# Editing a minibinder against glycine cleavage system H protein

The starting design is an 86-residue minibinder that rests its fourth helix against strands and loops of its target, the glycine cleavage system H protein from Pezizomycotina.

Target sequence: MSLAALTRPLASRMLCQRLPVTVAARRSIPAFPRGTTIRSFSRSSQFEVKKYTESHEWVELDGNVATIGITEYAAKSLGDVVYVELPTADLEVAAGEPVGAVESVKSASDVLSPVSGKVIDGNAVLGDKPKTINESPEGEGWIAKIEVNDPSEVEGLMDQKAYLESVEDH

Starting binder: QSYREVIIEIYEMIKGRPESRLREWLEEAEEEGGELSDEEFVDLLMENLGEREAKRLIAFLEYYRDEGLDPEALQRMIDAIEARLQ

In silico complex, binder last:
């Protein structure tokens, strides 16, 4: 991309982060940080964490609604995100089918759905502020919400440890 | 590099390089009538640019405007493109 020679962002002085949403939304027991590895970290009724794909999407399931986005590694690889193609509401997708796309000054990538189901929401913030993906790719930079056909579909996906090992091997 | 070259490069990225003929059309127009006005340039861009493609172009222009690349010129071009999407 020849446009990369236009160089550094003048907006690099934006110091304010969007912080508190994910922190304030926790229902975890706040009992840390105490000692090294106290088992009583934050707790939900189950240890549901994000699941990951080899094509660099994450998914977090809440009931039958899956929230999806791209991983921090994918966002860093893309560079400054300029445009996000959000899915159309009511789009039906199968696992592995495109649900959207992310474009940066360096490259573009399809976002493939980790699950089968129907799109019920797209993150409208990304239409106005696509850099949210760079700032919080696995939080506020979510891309789509999908009503899954079968929630157990996520059980075959990588957990975070497996995903991080998979990108280190490459 | 002028703001127009930035716009041309983004346009070519959006359309895919072998299918883009914008540079040919610009060259032909300038040979016939000299340097195009910004309005004539935008008219030529928009002849083969659909609404979704134009929104993508605007998003890239907003990015470069915010990065400080010729922001007054890019804002004028953004406004001109938006006016034609009415």
């Amino acid at each position: 991309m020849s446009l990369a020679a236009l160089t550094r962002p003048l907006a690099s002085r934006m110091l304010c982060q969007r912080l508190p949403v994910t922190v304030a939304a926790r229902r975890s027991i706040p009992a840390f940080p105490r000692g090294t590895t106290i088992r009583s970290f934050s707790r939900s009724s189950q240890f549901e964490v994000k699941k990951y794909t080899e094509s660099h999407e994450w998914v977090e399931l809440d009931g039958n609604v899956a929230t999806i986005g791209i991983t921090e590694y994918a966002a860093k690889s893309l560079g400054d995100v300029v445009y996000v193609e959000l899915p159309t509401a009511d789009l039906e997708v199968a696992a592995g089918e495109p649900v959207g796309a992310v474009e940066s000054v360096k490259s573009a990538s399809d976002v493939l759905s980790p699950v089968s189901g129907k799109v019920i929401d797209g993150n409208a913030v990304l239409g106005d502020k696509p850099k949210t993906i760079n700032e919080s790719p696995e939080g506020e930079g979510w891309i789509a919400k999908i009503e899954v056909n079968d929630p157990s579909e996520v059980e075959g996906l990588m957990d975070q440890k497996a995903y991080l090992e998979s990108v280190e091997d490459h | 590099q002028s703001y127009r070259e930035v716009i041309i490069e983004i346009y070519e990225m959006i359309k895919g390089r072998p299918e883009s003929r914008l540079r040919e059309w610009l060259e032909e127009a300038e040979e016939e009538g000299g340097e195009l006005s910004d309005e004539e340039f935008v008219d030529l861009l928009m002849e083969n640019l659909g609404e979704r493609e134009a929104k993508r172009l605007i998003a890239f222009l907003e990015y470069y405007r915010d990065e400080g690349l010729d922001p007054e010129a890019l804002q004028r071009m953004i406004d001109a493109i938006e006016a034609r999407l009415q």

Along that helix, binder Arg52 and Arg56 form salt bridges with target Glu85 and Glu103, respectively. Binder Arg56 and Ala59 lie against target Tyr83, while binder Phe60 covers target Val82 and Ser104. Binder Tyr63 hydrogen-bonds to target Asp80 and also touches target Val82 and Val105.

All structures and binding effects here are predicted rather than measured. Each variant is built on, and compared with, the best design so far, called the reference. Residues belong to the binder unless marked as the target's.

## p.Gln1Thr and p.Phe60Val

With these edits, the binder is predicted to grip more loosely than the reference, and it has no reliable pose. Gln1 has no steady contact to lose, so a plausible cause is that valine is too short to replace the ring over target Val82 and Ser104.

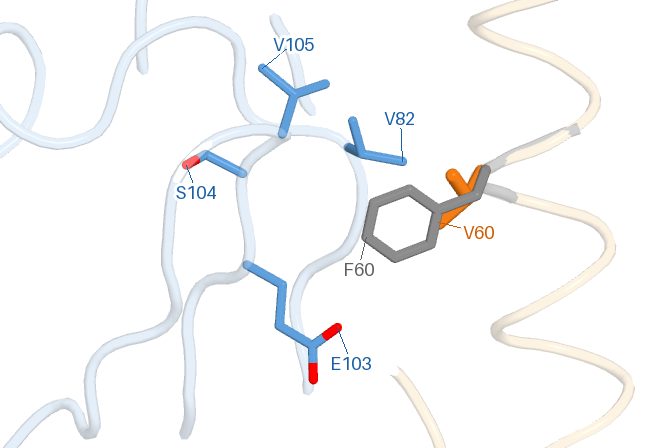
p.Phe60Val overlaid on the reference pose, with the old side chain gray, the new one orange, and target Val82, Glu103, Ser104 and Val105 blue. The close-ups each come from a single predicted structure, whose polar contacts are dashed; the discussion ignores those that don't recur across predictions.

## p.Glu9Ile, p.Phe60Met and p.Tyr64Leu

These changes seem to hurt predicted binding, leaving the placement uncertain. Flexible methionine may fill the Phe60 site poorly, though the edits to Tyr64, which grazes target Val105, and to Glu9, outside the interface, could contribute.

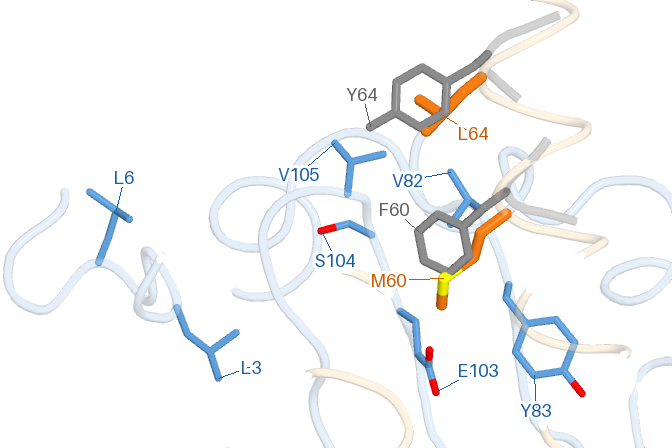
p.Phe60Met and p.Tyr64Leu, with target residues including Val82, Ser104 and Val105.

## p.Ala59Gly, p.Phe60Tyr and p.Glu62Lys

The predicted outcome is much tighter binding than the reference. Tyr60 sits against target Val82, Glu103 and Val105 and hydrogen-bonds to that glutamate, which phenylalanine's side chain cannot do. Lys62 reaches the backbone of target Asp128 with a hydrogen bond, where Glu62 had no steady partner. Gly59 gives up alanine's contact with target Tyr83 and just brushes target Val82.

The pose shifts too: Lys55 meets target Tyr83, Asp66 forms a salt bridge with target Lys131, and Tyr63 loses its hydrogen bond. The new polar contacts probably help, but no edit can be credited alone. All three carry forward.

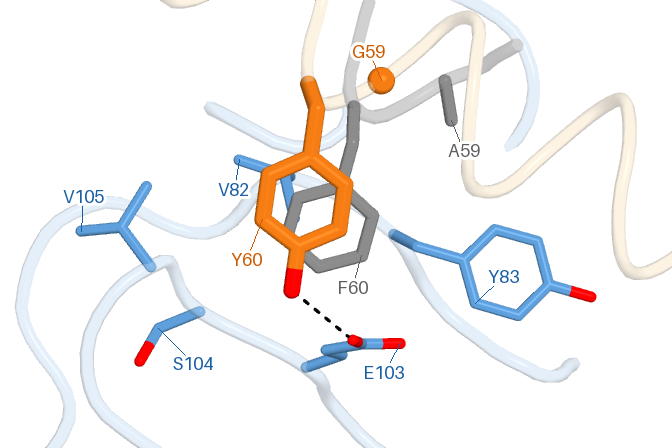
p.Phe60Tyr and p.Ala59Gly, with target Val82, Tyr83, Glu103, Ser104 and Val105.

## p.Tyr60Leu, p.Lys62Tyr and p.Asp66Trp

Once these edits are made, the expected grip is far looser than the reference's. No dependable pose emerges. The replaced side chains bond to target Glu103, Asp128 and Lys131, so trading them for more hydrophobic ones probably strips away useful polar pairing.

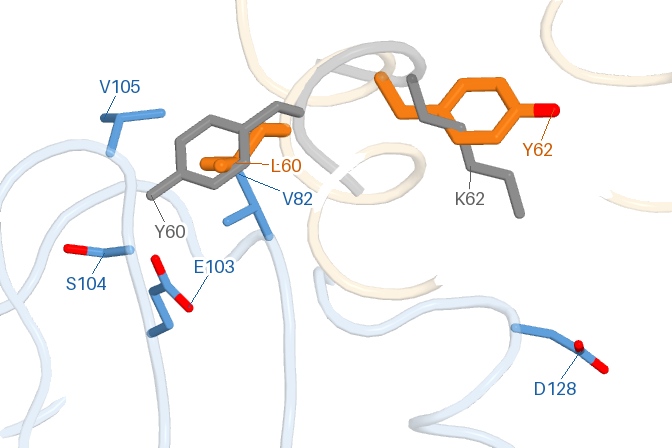
p.Tyr60Leu and p.Lys62Tyr overlaid on the reference pose, with target residues including Val82, Glu103 and Asp128.

## p.Glu47Arg and p.Tyr64Arg

This pair seems to help predicted binding. The pose shifts, but neither position holds a steady target contact before or after, so contacts do not explain the gain. Extra positive charge might suit this acidic site. Both edits join the reference.

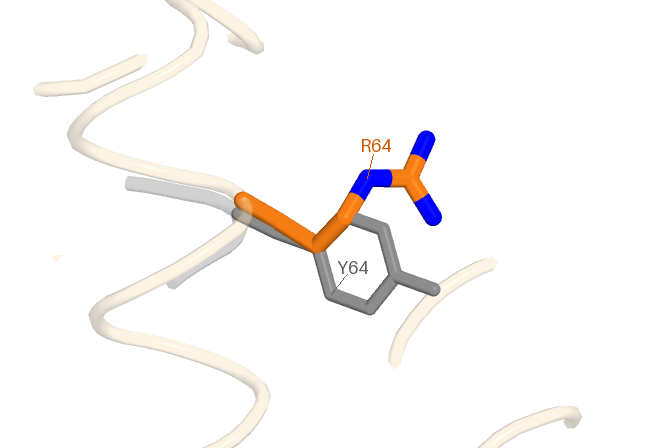
p.Tyr64Arg, with no target residue near enough to draw.

## p.Arg52Lys and p.Arg56Phe

The prediction here is a far looser binder than the reference. Lys52 keeps the salt bridge to target Glu85. Phe56 lies against target Val82, Tyr83 and Glu103, but cannot pair with the glutamate's charge as arginine does. The binder shifts, and Tyr60 loses target Val82 and Glu103, hydrogen bond included. Packing appears a poor substitute for polar partners around that carboxylate.

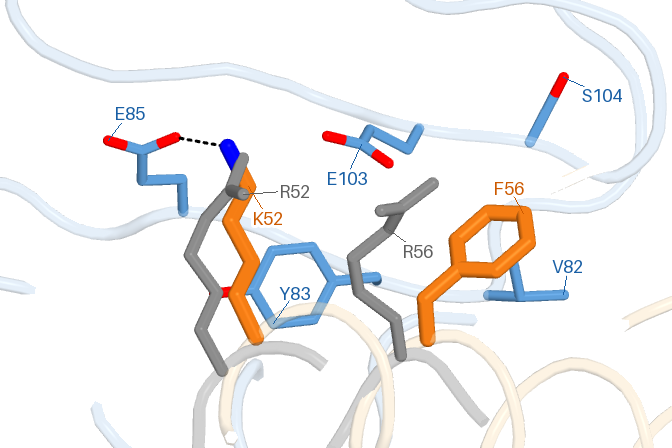
p.Arg56Phe and p.Arg52Lys, with target residues including Tyr83, Glu85 and Glu103.

## p.Glu31Arg, p.Tyr63Trp and p.Glu67Gln

With these edits, the binder is predicted to grip about as tightly as the reference. Trp63 keeps tyrosine's packing and adds a hydrogen bond to target Asp80, but Lys62 loses its bond to target Asp128, perhaps cancelling the gain. Positions 31 and 67 remain without steady contacts. The reference stays.

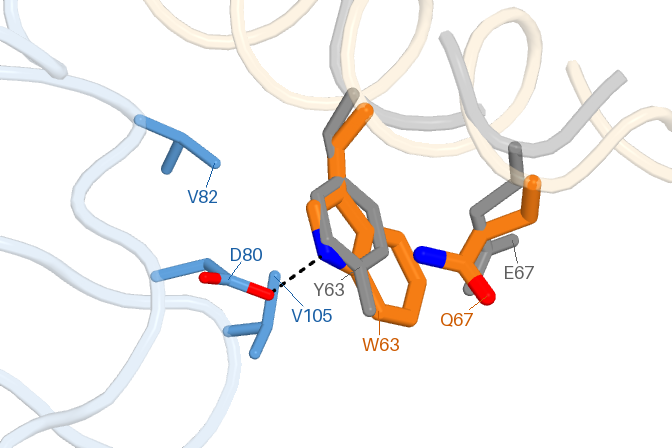
p.Tyr63Trp and p.Glu67Gln, with target Asp80, Val82 and Val105.

## p.Arg52Phe, p.Arg56Ala and p.Tyr63Phe

These changes seem to hurt modelled binding badly, and the binder cannot be placed with confidence. Position 63 stays aromatic, but neither neutral replacement for arginine can form a salt bridge. Leaving target Glu85 and Glu103 without those partners is the likely cost.

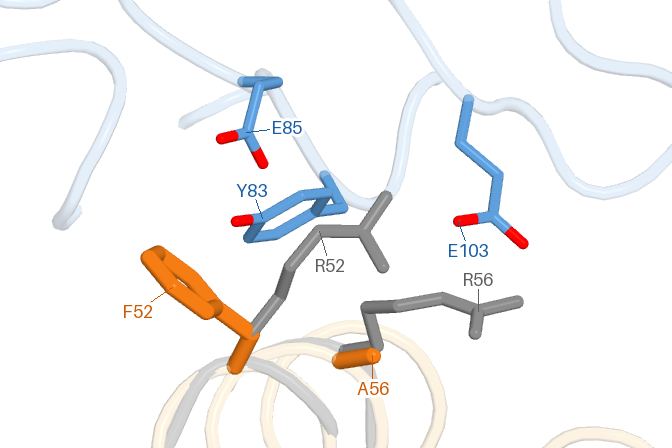
p.Arg52Phe and p.Arg56Ala overlaid on the reference pose, with target Tyr83, Glu85 and Glu103.

## p.Lys55Met, p.Arg56Lys and p.Tyr63Ala

The computed outcome is much weaker binding than the reference, with no settled pose. Alanine removes the ring covering target Asp80, Val82 and Val105, while the other edits alter side chains resting on target Tyr83. Either disturbance could matter.

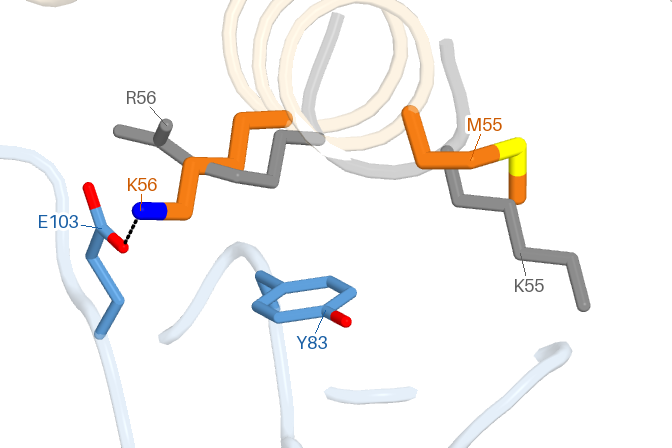
p.Arg56Lys and p.Lys55Met, with target Tyr83 and Glu103.

## p.Lys55Glu and p.Tyr60Val

After these edits, the binder is expected to hold far more loosely than the reference. Its placement is unclear. Valine cannot supply tyrosine's hydrogen bond to target Glu103, and swapping the lysine on target Tyr83 for glutamate may repel nearby acidic groups.

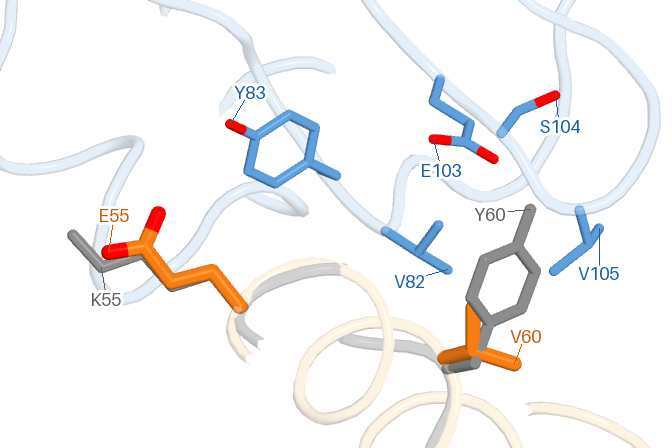
p.Tyr60Val and p.Lys55Glu overlaid on the reference pose, with target residues including Val82, Tyr83 and Glu103.

## p.Arg52Gly, p.Arg56Lys and p.Tyr63Phe

This combination seems to do heavy damage to predicted binding. Gly52 loses the salt bridge to target Glu85 and only skims target Tyr83, while Phe63 lets go of target Val82. Lys56 preserves the bridge to target Glu103, making the other two edits likelier causes.

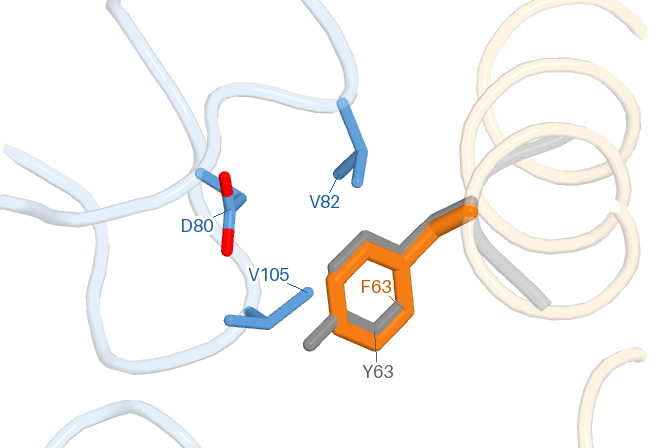
p.Tyr63Phe, with target Asp80, Val82 and Val105.

## p.Arg56Ala, p.Tyr60Glu and p.Asp66Ala

This variant is predicted to be far looser than the reference and lacks a trustworthy pose. The alanines remove salt-bridge partners for target Glu103 and Lys131. Glu60 also puts a negative charge where tyrosine bonded to that same glutamate, probably adding repulsion.

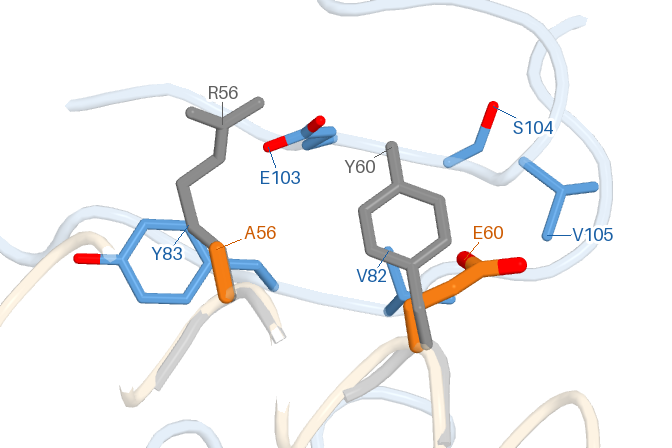
p.Tyr60Glu and p.Arg56Ala overlaid on the reference pose, with target residues including Val82, Tyr83 and Glu103.

## p.Tyr60Val and p.Arg64Tyr

Once these edits are in, the modelled grip is far looser than the reference's, and the pose is unresolved. Losing the ring and hydroxyl at target Val82 and Glu103 is the obvious suspect. Still, Arg64 arrived in an improved variant despite lacking steady contacts, so its reversal may count too.

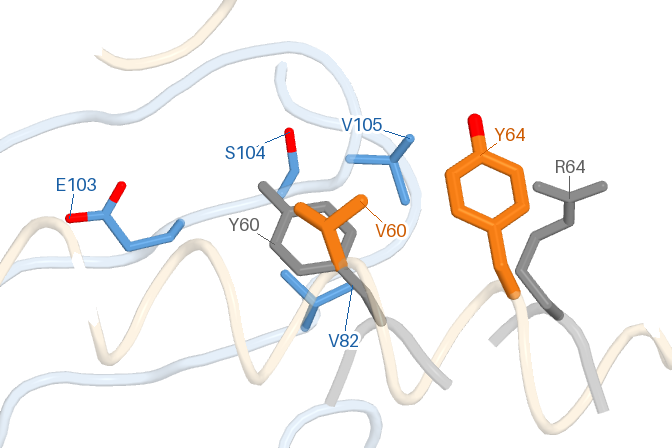
p.Tyr60Val and p.Arg64Tyr, with target Val82, Glu103, Ser104 and Val105.

## p.Met13Lys, p.Tyr63Trp and p.Leu69Phe

These changes seem to help predicted binding. Trp63 again covers target Asp80, Val82 and Val105 and gains a hydrogen bond to the aspartate, a natural partner for its indole NH. This time Lys62 keeps its own bond, which may explain the difference from the earlier tryptophan variant. Position 13 newly grazes target Val105 and position 69 stays out of steady contact, though either edit could contribute. All three carry forward.

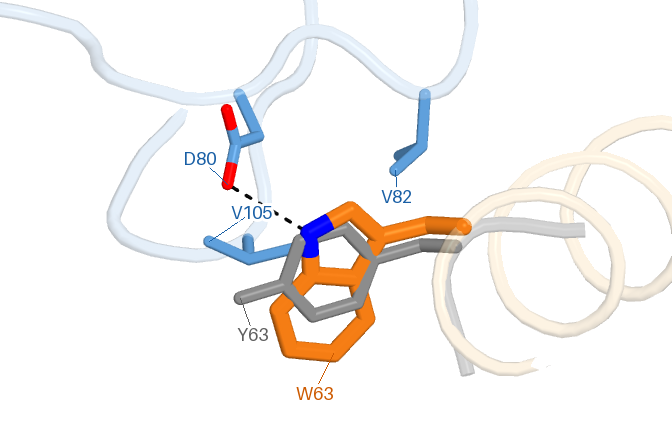
p.Tyr63Trp, with target Asp80, Val82 and Val105.

## p.Arg56Asn, p.Tyr60Phe and p.Asp66Gln

The expected result is much looser binding than the reference, without a convincing pose. Phe60 keeps the ring but drops the hydroxyl that bonds to target Glu103. The neutral amides cannot form salt bridges with target Glu103 or Lys131, probably compounding the loss.

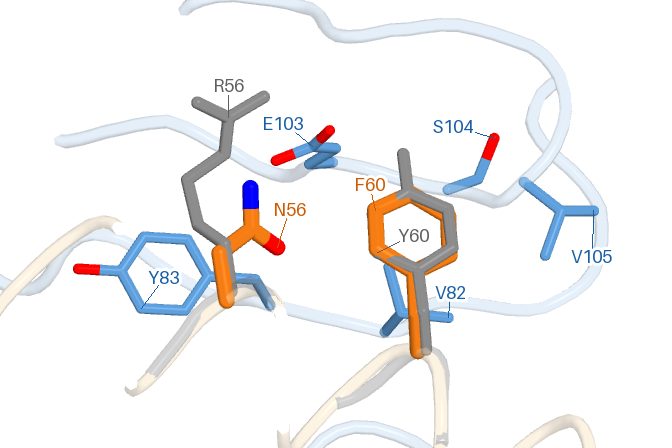
p.Tyr60Phe and p.Arg56Asn overlaid on the reference pose, with target residues including Val82, Tyr83 and Glu103.

## p.Gly16Phe, p.Arg52Lys and p.Tyr60Ile

With these edits, the binder is predicted to grip far more loosely than the reference, and its position is uncertain. Lys52 reached target Glu85 in an earlier variant, so suspicion falls more on Ile60, which lacks tyrosine's ring and hydroxyl. Replacing Gly16, outside the interface, might also strain its loop.

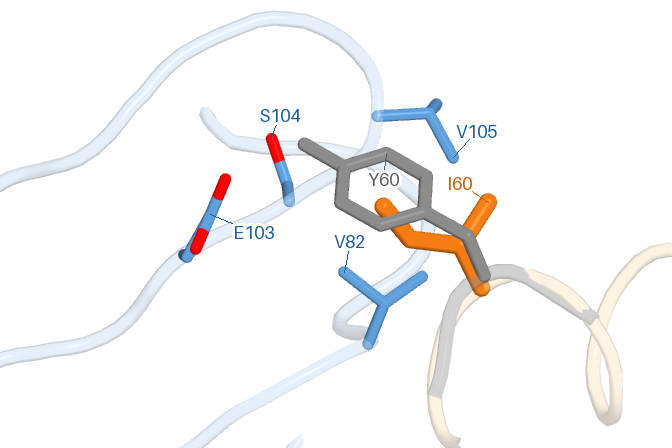
p.Tyr60Ile overlaid on the reference pose, with target Val82, Glu103, Ser104 and Val105.

## What this target wants from a binder

The best design overall combines p.Met13Lys, p.Glu47Arg, p.Ala59Gly, p.Phe60Tyr, p.Glu62Lys, p.Tyr63Trp, p.Tyr64Arg and p.Leu69Phe. It is predicted to bind far better than the start, with a confidently modelled interface.

Final binder: QSYREVIIEIYEKIKGRPESRLREWLEEAEEEGGELSDEEFVDLLMRNLGEREAKRLIGYLKWRRDEGFDPEALQRMIDAIEARLQ

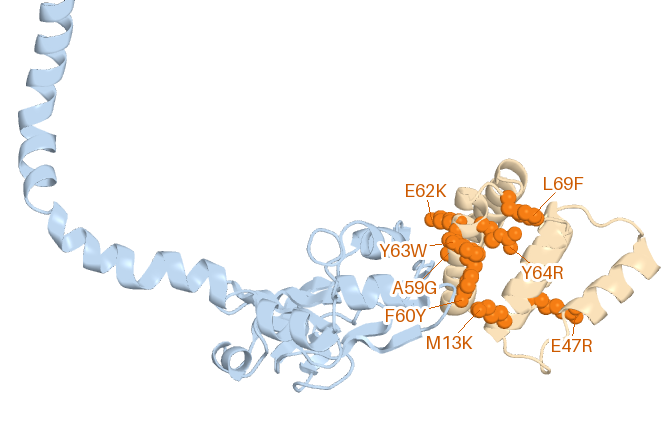
The whole final complex, with the target pale blue, the binder pale orange, and side chains that differ from the start as orange spheres.

The predictions favor a helix with aromatic hydrogen-bond donors flanked by charges. Tyr60 and Trp63 cover target Val82 and Val105 while bonding to target Glu103 and Asp80, respectively. Tyrosine also serves at 63.

At one end, they favor long, positive side chains: Arg52 and Arg56 pair with target Glu85 and Glu103 and join Lys55 against target Tyr83. At the other, Lys62 donates a hydrogen bond to the backbone of target Asp128, and acidic Asp66 pairs with target Lys131. Glu67 remains close to target Asp80, a possible source of repulsion.

Because the edits came in groups, these preferences are inferences. They argue against removing the charges at 52, 56 or 66, shrinking the ring at 63, or placing acids beside the target's glutamates. Most consistently, they argue for keeping Tyr60, since every variant that replaces it is predicted to bind far more weakly.